# Swapping residues in a nanobody against BglII

Target, restriction endonuclease BglII: MSTVHLVPDDLRDLYHVKEWRNATGVLATACPQEWAEIMEVLRSFRLHRSDVVAPGKNRSPISRGMDEAFRARGWVEKKFETSIRIDSVEYVSPTHKVDCVKGRVALEVEWNNKDPFYDRDLNNFRLLFDLRAIDVGVIVTRSSELQRIFDALGKGSSYGNSTTHHEKLWPRLDGGGGGGCPVLTFAITPKLWVDDGDDAPGSPAGGGVETLFGGR

Starting nanobody (both chains numbered sequentially): QVQLQESGGGLVQAGGSLRLSCAASGGIYGLYAVAWFRQAPGKAREFAAGINSFLGTIDYEDSVKGRFTISRDNAKNTMYLQMNSLKPEDTAVYYCAARKGKKSGSLYKPEDYDYWGKGTQVTVSS

Folding the sequences together gives this model.
């Protein structure tokens, strides 16, 4: 049984959506405030040319922008210290950091080339769910279709095709990387693209990326 | 190009109410911050109310807090300003403004807004 239909139609048109273990139903019914806030952020988000062409920094403007939007709504970065007790012995595990936490929802935004990050996200969700720290995990990432935009902007090597997109995430999710934890994923598609570079000083010469994709 | 069109202005008695509308046309999806500014005769254009839908923030000039309510209907590409308990001091031309492409920043500064409507007159008689 799938509960992805609970995602509003406009968002299902703008994002590729995939769930594991009925995550959409869990979010919408058990975490209604967090659900509403995720919908608000995703509905208002747009991928701007200036975000893609910005100079390389520690964090991408996309990840930072979404973290700011969630933080403005009371989501926090949280470090989980975890342990497992077997009889009288406690085994302390390493600290697990999640960028966006509210209530019993953990959310990660994965934008740029960091091969182990999906496996790490799913492993963290699995562990935290098993320890009853969260009820559901959410991953917002990019779709593989965005590579054509990156290539057209001269950023193809910066956003390497092989690592951080839904076609890498979804097989890991289907392979059970999240274990028993419900997980909901959103992949940013070209339908969210906004060419804002025509008004900025120093914009690259040439037409907007929209014309390269047939102007929809 | 985004075009902004205000409506709903007019003459109203003190204590009355008006609802201003600002319809946006064209490519609205990059307009994170939208705001109302007002300009009384002989004065500078001043911030009245603003909303950033991506950050989820709303703010008001102190003199209108509790009386004015800004809202946004993304499905209709329209912003509203509900103005209650109007005073003669609220008499001004009201402009809607929108900021494209920027996810953060102050709501208060006119220079941070990229698109402006032509304005609608609000006159509050005593």
């Amino acid at each position: 049984m799938s509960t992805v239909h609970l995602v509003p139609d406009d968002l299902r048109d703008l994002y590729h959506v995939k769930e594991w273990r009925n995550a959409t139903g869990v979010l919408a019914t058990a975490c209604p405030q967090e659900w509403a806030e995720i919908m608000e952020v995703l509905r208002s988000f747009r991928l701007h040319r200036s975000d893609v062409v910005a100079p390389g920094k520690n964090r991408s403007p996309i990840s930072r922008g979404m973290d700011e939007a969630f933080r403005a709504r009371g989501w926090v970065e949280k470090k989980f210290e975890t342990s497992i007790r077997i009889d009288s012995v406690e085994y302390v595990s390493p600290t697990h950091k999640v960028d966006c936490v509210k209530g019993r929802v953990a959310l990660e935004v994965e934008w740029n080339n960091k091969d182990p990050f999906y496996d790490r996200d799913l492993n963290n969700f699995r562990l935290l769910f098993d320890l009853r720290a969260i009820d559901v995990g959410v991953i917002v990432t990019r779709s593989s279709e965005l590579q054509r935009i990156f290539d057209a902007l001269g950023k193809g090597s910066s956003y390497g095709n092989s690592t951080t997109h839904h076609e890498k995430l979804w097989p890991r999710l289907d392979g059970g990387g999240g274990g028993g934890c419900p997980v909901l994923t959103f992949a940013i598609t070209p339908k969210l693209w906004v060419d804002d570079g025509d008004d900025a000083p120093g914009s690259p010469a040439g037409g907007g990326v929209e014309t390269l994709f047939g102007g929809r | 190009q985004v075009q902004l069109q205000e409506s709903g202005g007019g003459l109203v008695q003190a204590g009355g109410s008006l609802r201003l509308s600002c319809a946006a046309s064209g490519g609205i999806y990059g307009l994170y911050a939208v705001a109302w500014f007002r300009q009384a005769p002989g004065k500078a254009r001043e911030f009245a109310a603003g909303i950033n839908s991506f950050l989820g923030t709303i703010d008001y000039e102190d003199s209108v807090k509790g009386r004015f309510t800004i809202s946004r209907d993304n499905a209709k590409n329209t912003m509203y300003l509900q103005m209650n308990s109007l005073k003669p001091e609220d008499t001004a031309v009201y402009y809607c403004a929108a900021r494209k492409g920027k996810k953060s920043g102050s709501l208060y500064k006119p220079e941070d807004y990229d698109y402006w409507g032509k304005g609608t007159q609000v006159t509050v008689s005593s």

All structures and binding changes here are computed predictions, not experimental observations.

## 1. Y32V

Problem: In the binder's CDR1, Y32 rests against target H48. True or false: Y32V would outperform the parent sequence, our best design so far.

Solution: False, it is predicted to bind far worse, with no reliable pose. Valine may be too short to replace the ring against H48.

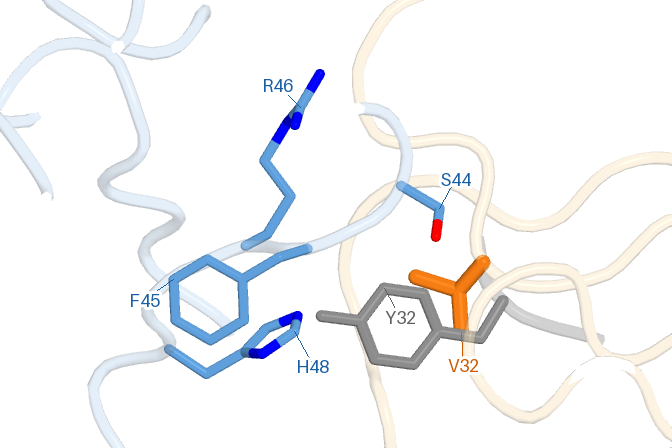
Y32V near target R46 and H48, with the old side chain gray, the new one orange and target residues blue. Throughout, dashed lines are the polar contacts of just the one model drawn; the text goes by what most predictions agree on, which may be fewer bonds.

## 2. F54I + L55N + K103H

Problem: In CDR2, F54 nestles among target V41, S44, F45, G65, M66 and A69, its backbone hydrogen-bonding to R73. Binder L55 touches target E68, while K103 in CDR3 has no steady partner. After F54I + L55N + K103H, how well does it bind?

Solution: Probably much less well. The mutant finds no dependable pose. Disturbing two neighboring hydrophobic residues may be costly, but no swap is isolated.

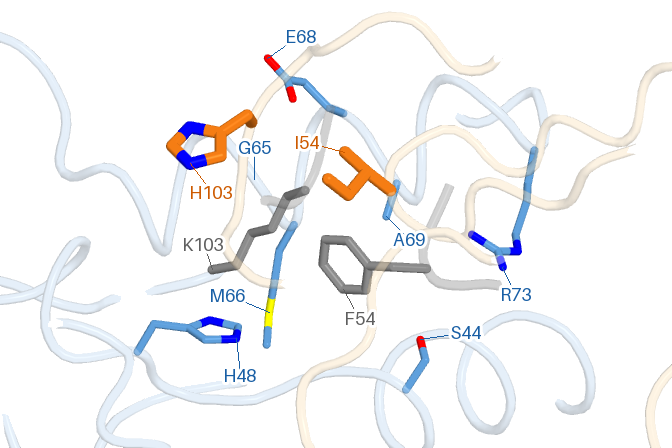
F54I and K103H overlaid on the parent pose, with target S44, H48 and A69.

## 3. F54Y + K100Y + K103Q

Problem: Binder F54 occupies that largely nonpolar patch, K100 in CDR3 salt-bridges to target D199, and K103 is free. What is the net effect of F54Y + K100Y + K103Q?

Solution: A large predicted loss in binding, with the pose uncertain. Burying a hydroxyl or removing the salt bridge could each contribute.

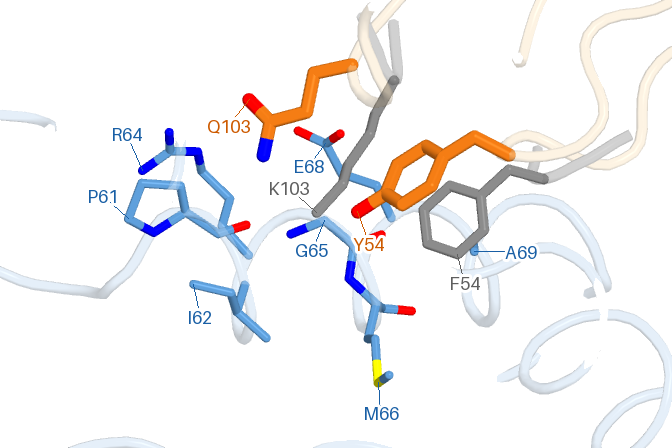
F54Y and K103Q overlaid on the parent pose, with target G65, M66 and A69.

## 4. F54L

Problem: The binder's F54 ring lies against target V41, F45 and M66. Would you expect F54L to destabilize the complex?

Solution: Yes, it is likely much less stable, and no convincing pose emerges. In this parent sequence, the smaller leucine may fill the patch too loosely.

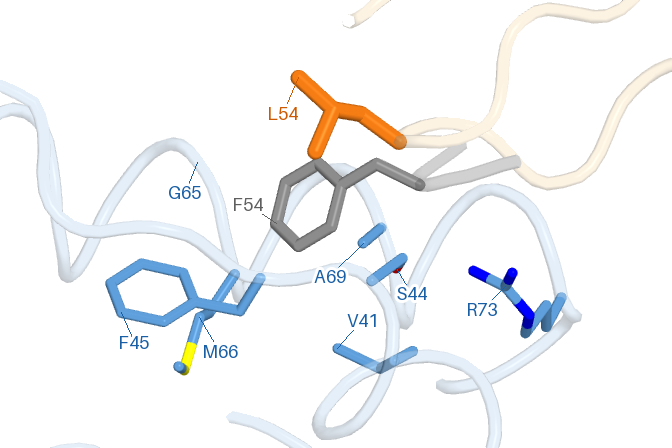
F54L overlaid on the parent pose, with target V41, F45 and M66.

## 5. Y32I

Problem: Binder Y32 leans on target H48. How does binding shift, if at all, with Y32I?

Solution: Predicted binding falls sharply, without a trustworthy pose. Isoleucine fares like valine, suggesting that a branched aliphatic chain cannot stand in for this ring.

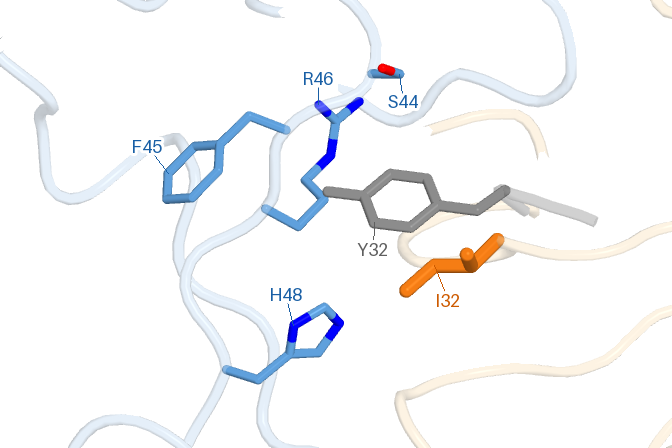
Y32I near target R46 and H48.

## 6. Y32F + F54V + K103R

Problem: Binder Y32 meets target H48, F54 covers the patch around target F45, and K103 lacks a partner. True or false: Y32F + F54V + K103R would outperform the parent sequence.

Solution: False, it is expected to do far worse, and its placement is unresolved. Position 32 keeps a ring, but valine may leave a gap at 54. The effects cannot be separated.

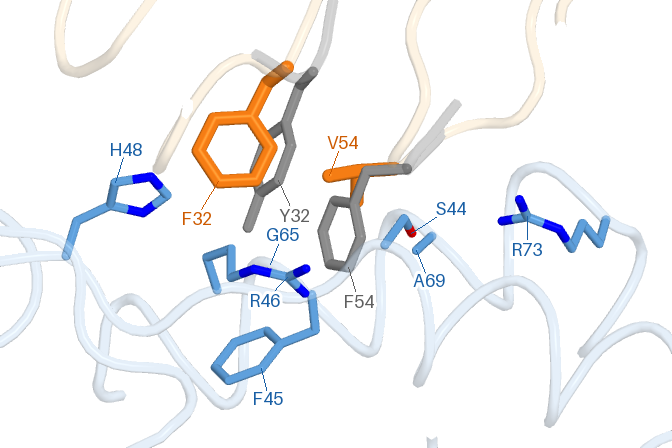
F54V and Y32F overlaid on the parent pose, with target F45, H48 and A69.

## 7. N52R

Problem: The binder's N52, in CDR2, makes no lasting contact with the target. After N52R, how well does it bind?

Solution: Probably better than before, and N52R joins the parent sequence. The pose shifts, yet arginine has no steady partner either, so direct contacts don't explain the gain.

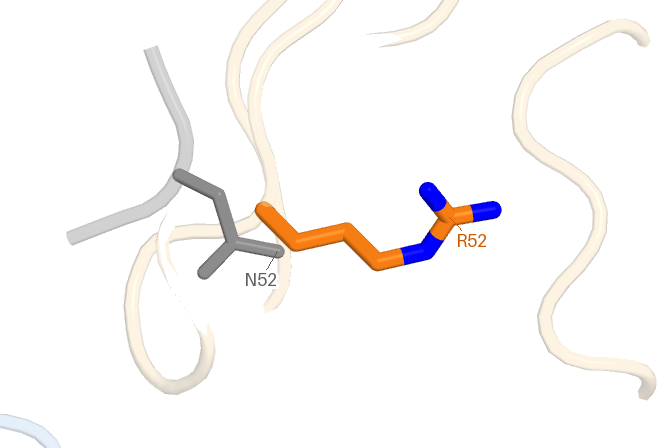
N52R, with no target residue close enough to draw.

## 8. G30S + L55F + G101A

Problem: Binder G30 (CDR1) grazes target R43, S44 and R46, and G101 (CDR3) grazes H48, V194 and D196. Binder L55 now lies against target E68 and A69. What is the net effect of G30S + L55F + G101A?

Solution: A large predicted loss, with no settled pose. All three swaps add bulk close to the target, so crowding is plausible.

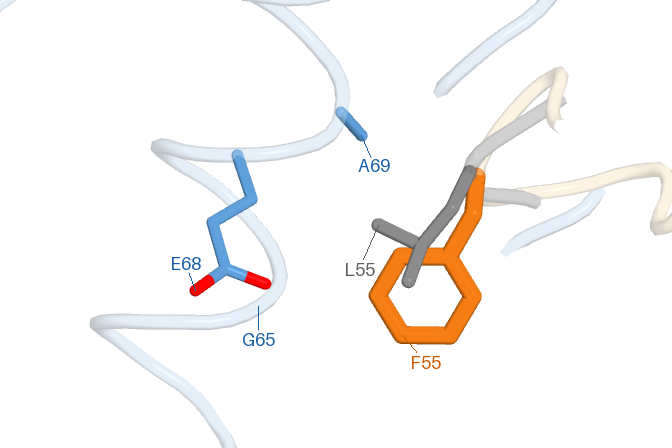
L55F near target G65, E68 and A69.

## 9. S104G

Problem: Binder S104, in CDR3, has no stable target contact. Would you expect S104G to destabilize the complex?

Solution: Yes, the prediction is much worse, and the pose becomes doubtful. Contacts offer no explanation, though glycine might loosen the loop in this parent sequence.

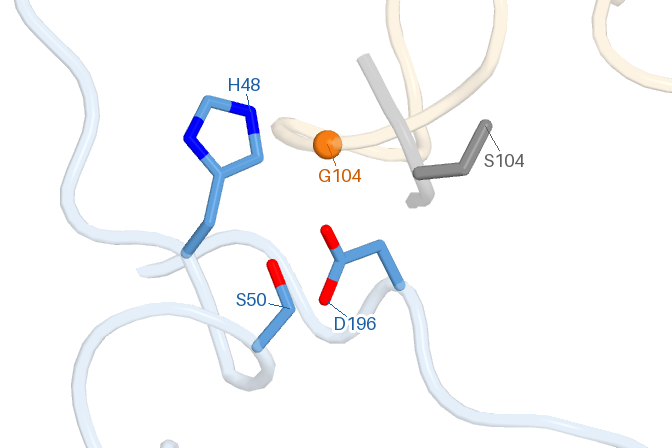
S104G overlaid on the parent pose, with target H48, S50 and D196.

## 10. Y32V + S53G + L55Y

Problem: Binder Y32 now only brushes target H48, S53 (CDR2) brushes S44 and R73, and L55 sits on E68 and A69. How does binding shift with Y32V + S53G + L55Y?

Solution: It shifts far downward in the prediction, with no credible pose. Y32V already hurt on its own earlier, so the other swaps are hard to judge.

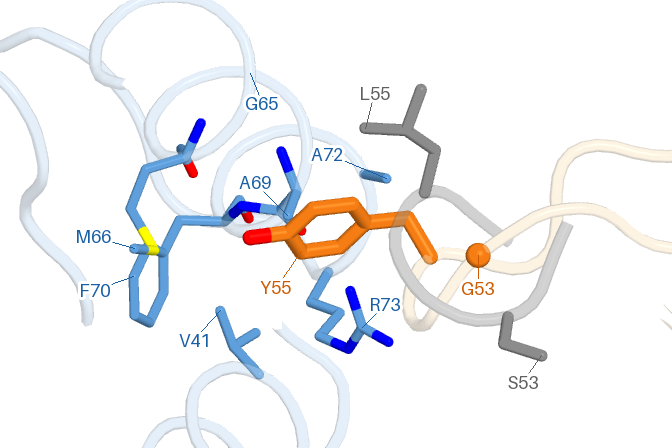
L55Y and S53G overlaid on the parent pose, with target A69, A72 and R73.

## 11. Y29F

Problem: In the binder's CDR1, Y29 lies against target R43. True or false: Y29F would outperform the parent sequence.

Solution: False, it is predicted to fall far behind and cannot be placed reliably. Only a hydroxyl is removed, which suggests that this charged surface prefers a ring with a polar group.

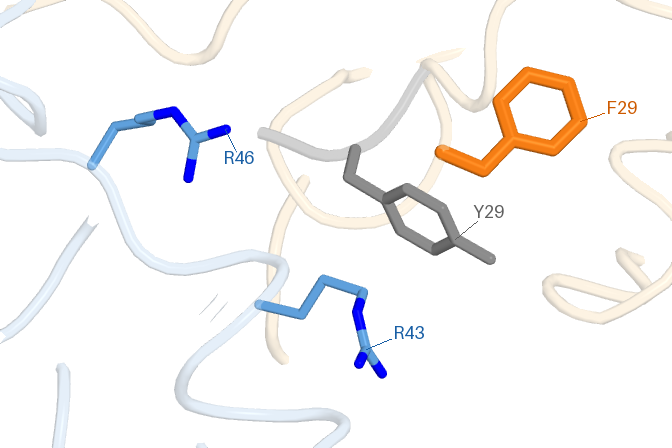
Y29F overlaid on the parent pose, with target R43 and R46.

## 12. S53I + F54L + I58T

Problem: In CDR2, S53 skims target S44 and R73, F54 fills the patch around target F45, and I58 has no steady partner. After S53I + F54L + I58T, how well does it bind?

Solution: Probably much better, and all three swaps enter the parent sequence. Binder L54 keeps target V41, S44, F45, A69 and the backbone bond to R73, but gives up G65 and M66. Binder I53 still only skims the target, and T58 stays free.

Elsewhere, binder Y29 gains a hydrogen bond to target E40 and packs against E40 and S44, perhaps because the loops settle differently. F54L alone hurt the starting design, so its effect apparently depends on its neighbors. No single swap earns the credit.

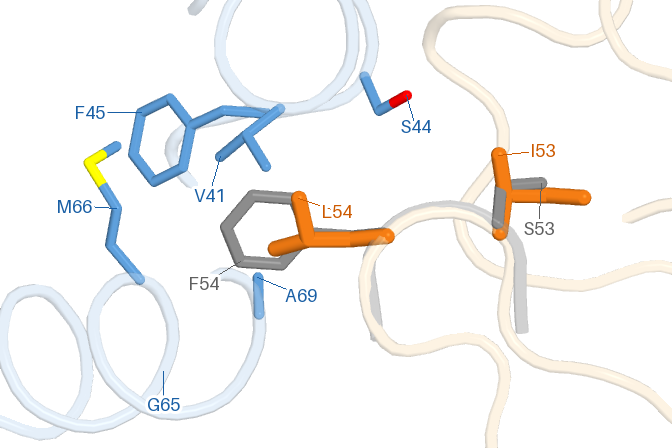
F54L and S53I near target V41, S44 and F45.

## 13. S104G

Problem: Binder S104 again has no steady target contact. What is the net effect of S104G in this new parent sequence?

Solution: Essentially no predicted effect, so serine stays. Glycine makes no lasting contact either. The improved interface may tolerate flexibility that the earlier one could not.

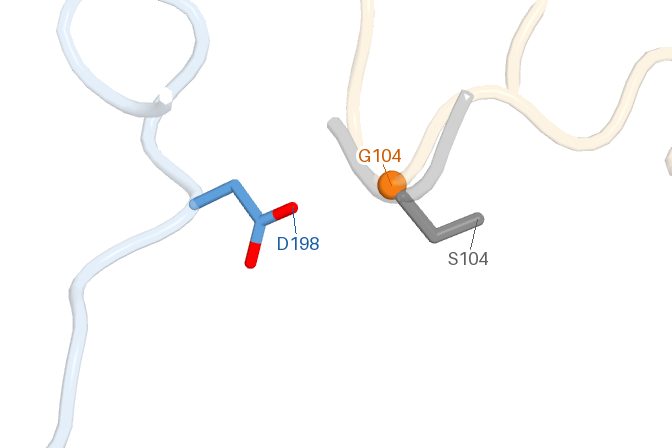
S104G near target D198.

## 14. Y29P + G30H + Y32D

Problem: Binder Y29 hydrogen-bonds to target E40 and touches R43 and S44. Binder G30 grazes target R43, S44 and R46, and Y32 grazes H48. Would you expect Y29P + G30H + Y32D to destabilize the complex?

Solution: Yes, probably severely, with no clear pose. Proline cannot make tyrosine's hydrogen bond, and the three swaps together may reshape CDR1.

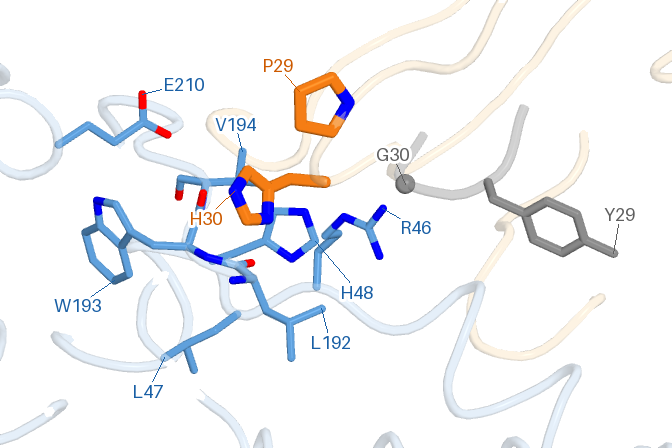
Y29P and G30H overlaid on the parent pose, with target R46, L47 and H48.

## 15. Y29W + L54W + K103H

Problem: Binder Y29 bonds to target E40, and L54 sits against V41, S44, F45 and A69. Binder K103 now touches target D196, hydrogen-bonding through its backbone. How does binding shift with Y29W + L54W + K103H?

Solution: Predicted binding shifts downward. Binder W54 reaches target G65 and M66 and bonds to the V41 backbone, while H103 adds bonds to D196 and D198. However, W29 keeps its packing without the E40 hydrogen bond, and binder N74 stops packing against E40. Those losses may outweigh the additions.

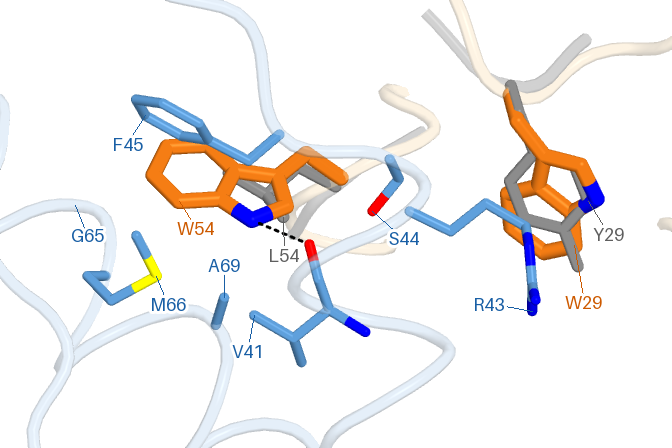
L54W and Y29W near target V41, R43 and F45.

## 16. Y29Q + K102H + K103H

Problem: Binder Y29 holds target E40. In CDR3, K102 touches target H48 and salt-bridges to D51, and both K102 and K103 bond to target D196 through their backbones. True or false: Y29Q + K102H + K103H would outperform the parent sequence.

Solution: False, it is predicted to be far worse, with no reliable pose. Histidine is mostly neutral, so it probably replaces lysine poorly beside aspartates, though the lost tyrosine could also be responsible.

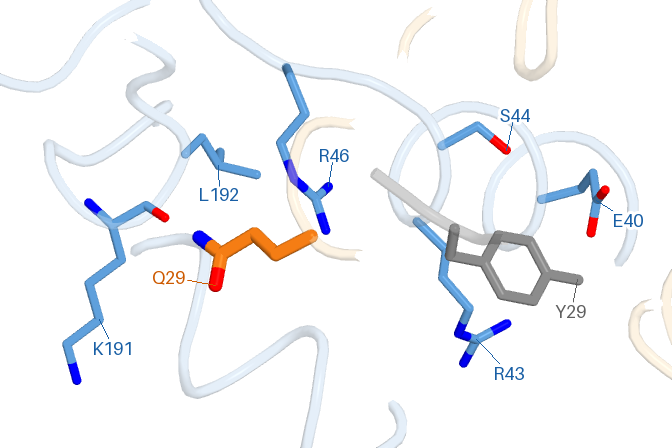
Y29Q overlaid on the parent pose, with target E40, R43 and S44.

## 17. Y29N

Problem: Binder Y29 spans target E40, R43 and S44. After Y29N, how well does it bind?

Solution: Probably far less well. Binder N29 keeps target R43 and S44 but loses E40. The pose shifts, adding backbone bonds from binder G30 to target S44 and H48, and from binder L55 to target R73. Meanwhile, binder L54 leaves target V41, and binder N74 loses E40. Asparagine seems too short to hold the earlier arrangement.

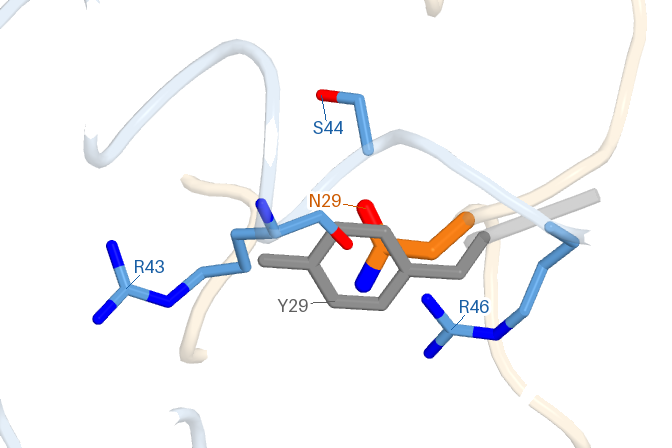
Y29N near target R43, S44 and R46, with the old binder overlaid on the new pose.

## What BglII wants from a binder

The best design is mutant 12, carrying N52R + S53I + F54L + I58T. It has a confidently modelled interface and is predicted to bind far better than the start.

Final sequence: QVQLQESGGGLVQAGGSLRLSCAASGGIYGLYAVAWFRQAPGKAREFAAGIRILLGTTDYEDSVKGRFTISRDNAKNTMYLQMNSLKPEDTAVYYCAARKGKKSGSLYKPEDYDYWGKGTQVTVSS

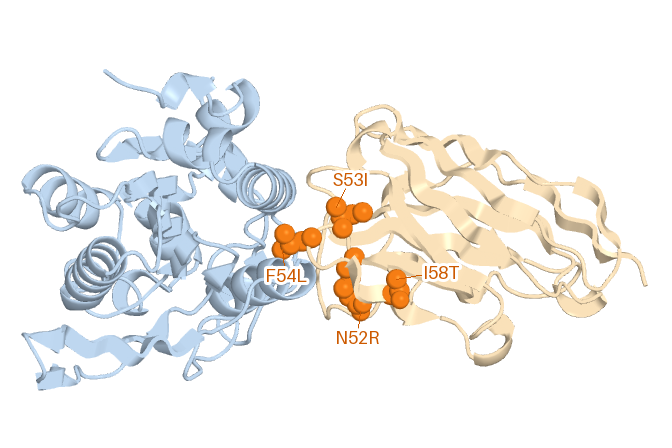
The final complex, with the target pale blue, the binder pale orange and changed side chains as orange spheres.

The predictions favor tyrosine at binder position 29, its ring against target R43 and S44 and its hydroxyl reaching E40, which framework N74 also hydrogen-bonds. They favor hydrophobic side chains at 54 and 55: one against target V41, F45 and A69 with its backbone bonded to R73, the other against E68 and A69. Leucine at 54 is supported only alongside R52, I53 and T58.

In CDR3, the favored design pairs K102 with target D51, while backbone bonds link K100 to target H48, and K102 and K103 to target D196. These lysines were changed only in combinations, so their individual worth is uncertain.

The predictions argue against replacing binder Y29, putting branched aliphatic residues at 32 and, more tentatively, adding bulk at 30, 55 or 101. Extra contacts alone are no sign of improvement when the hold on target E40 weakens.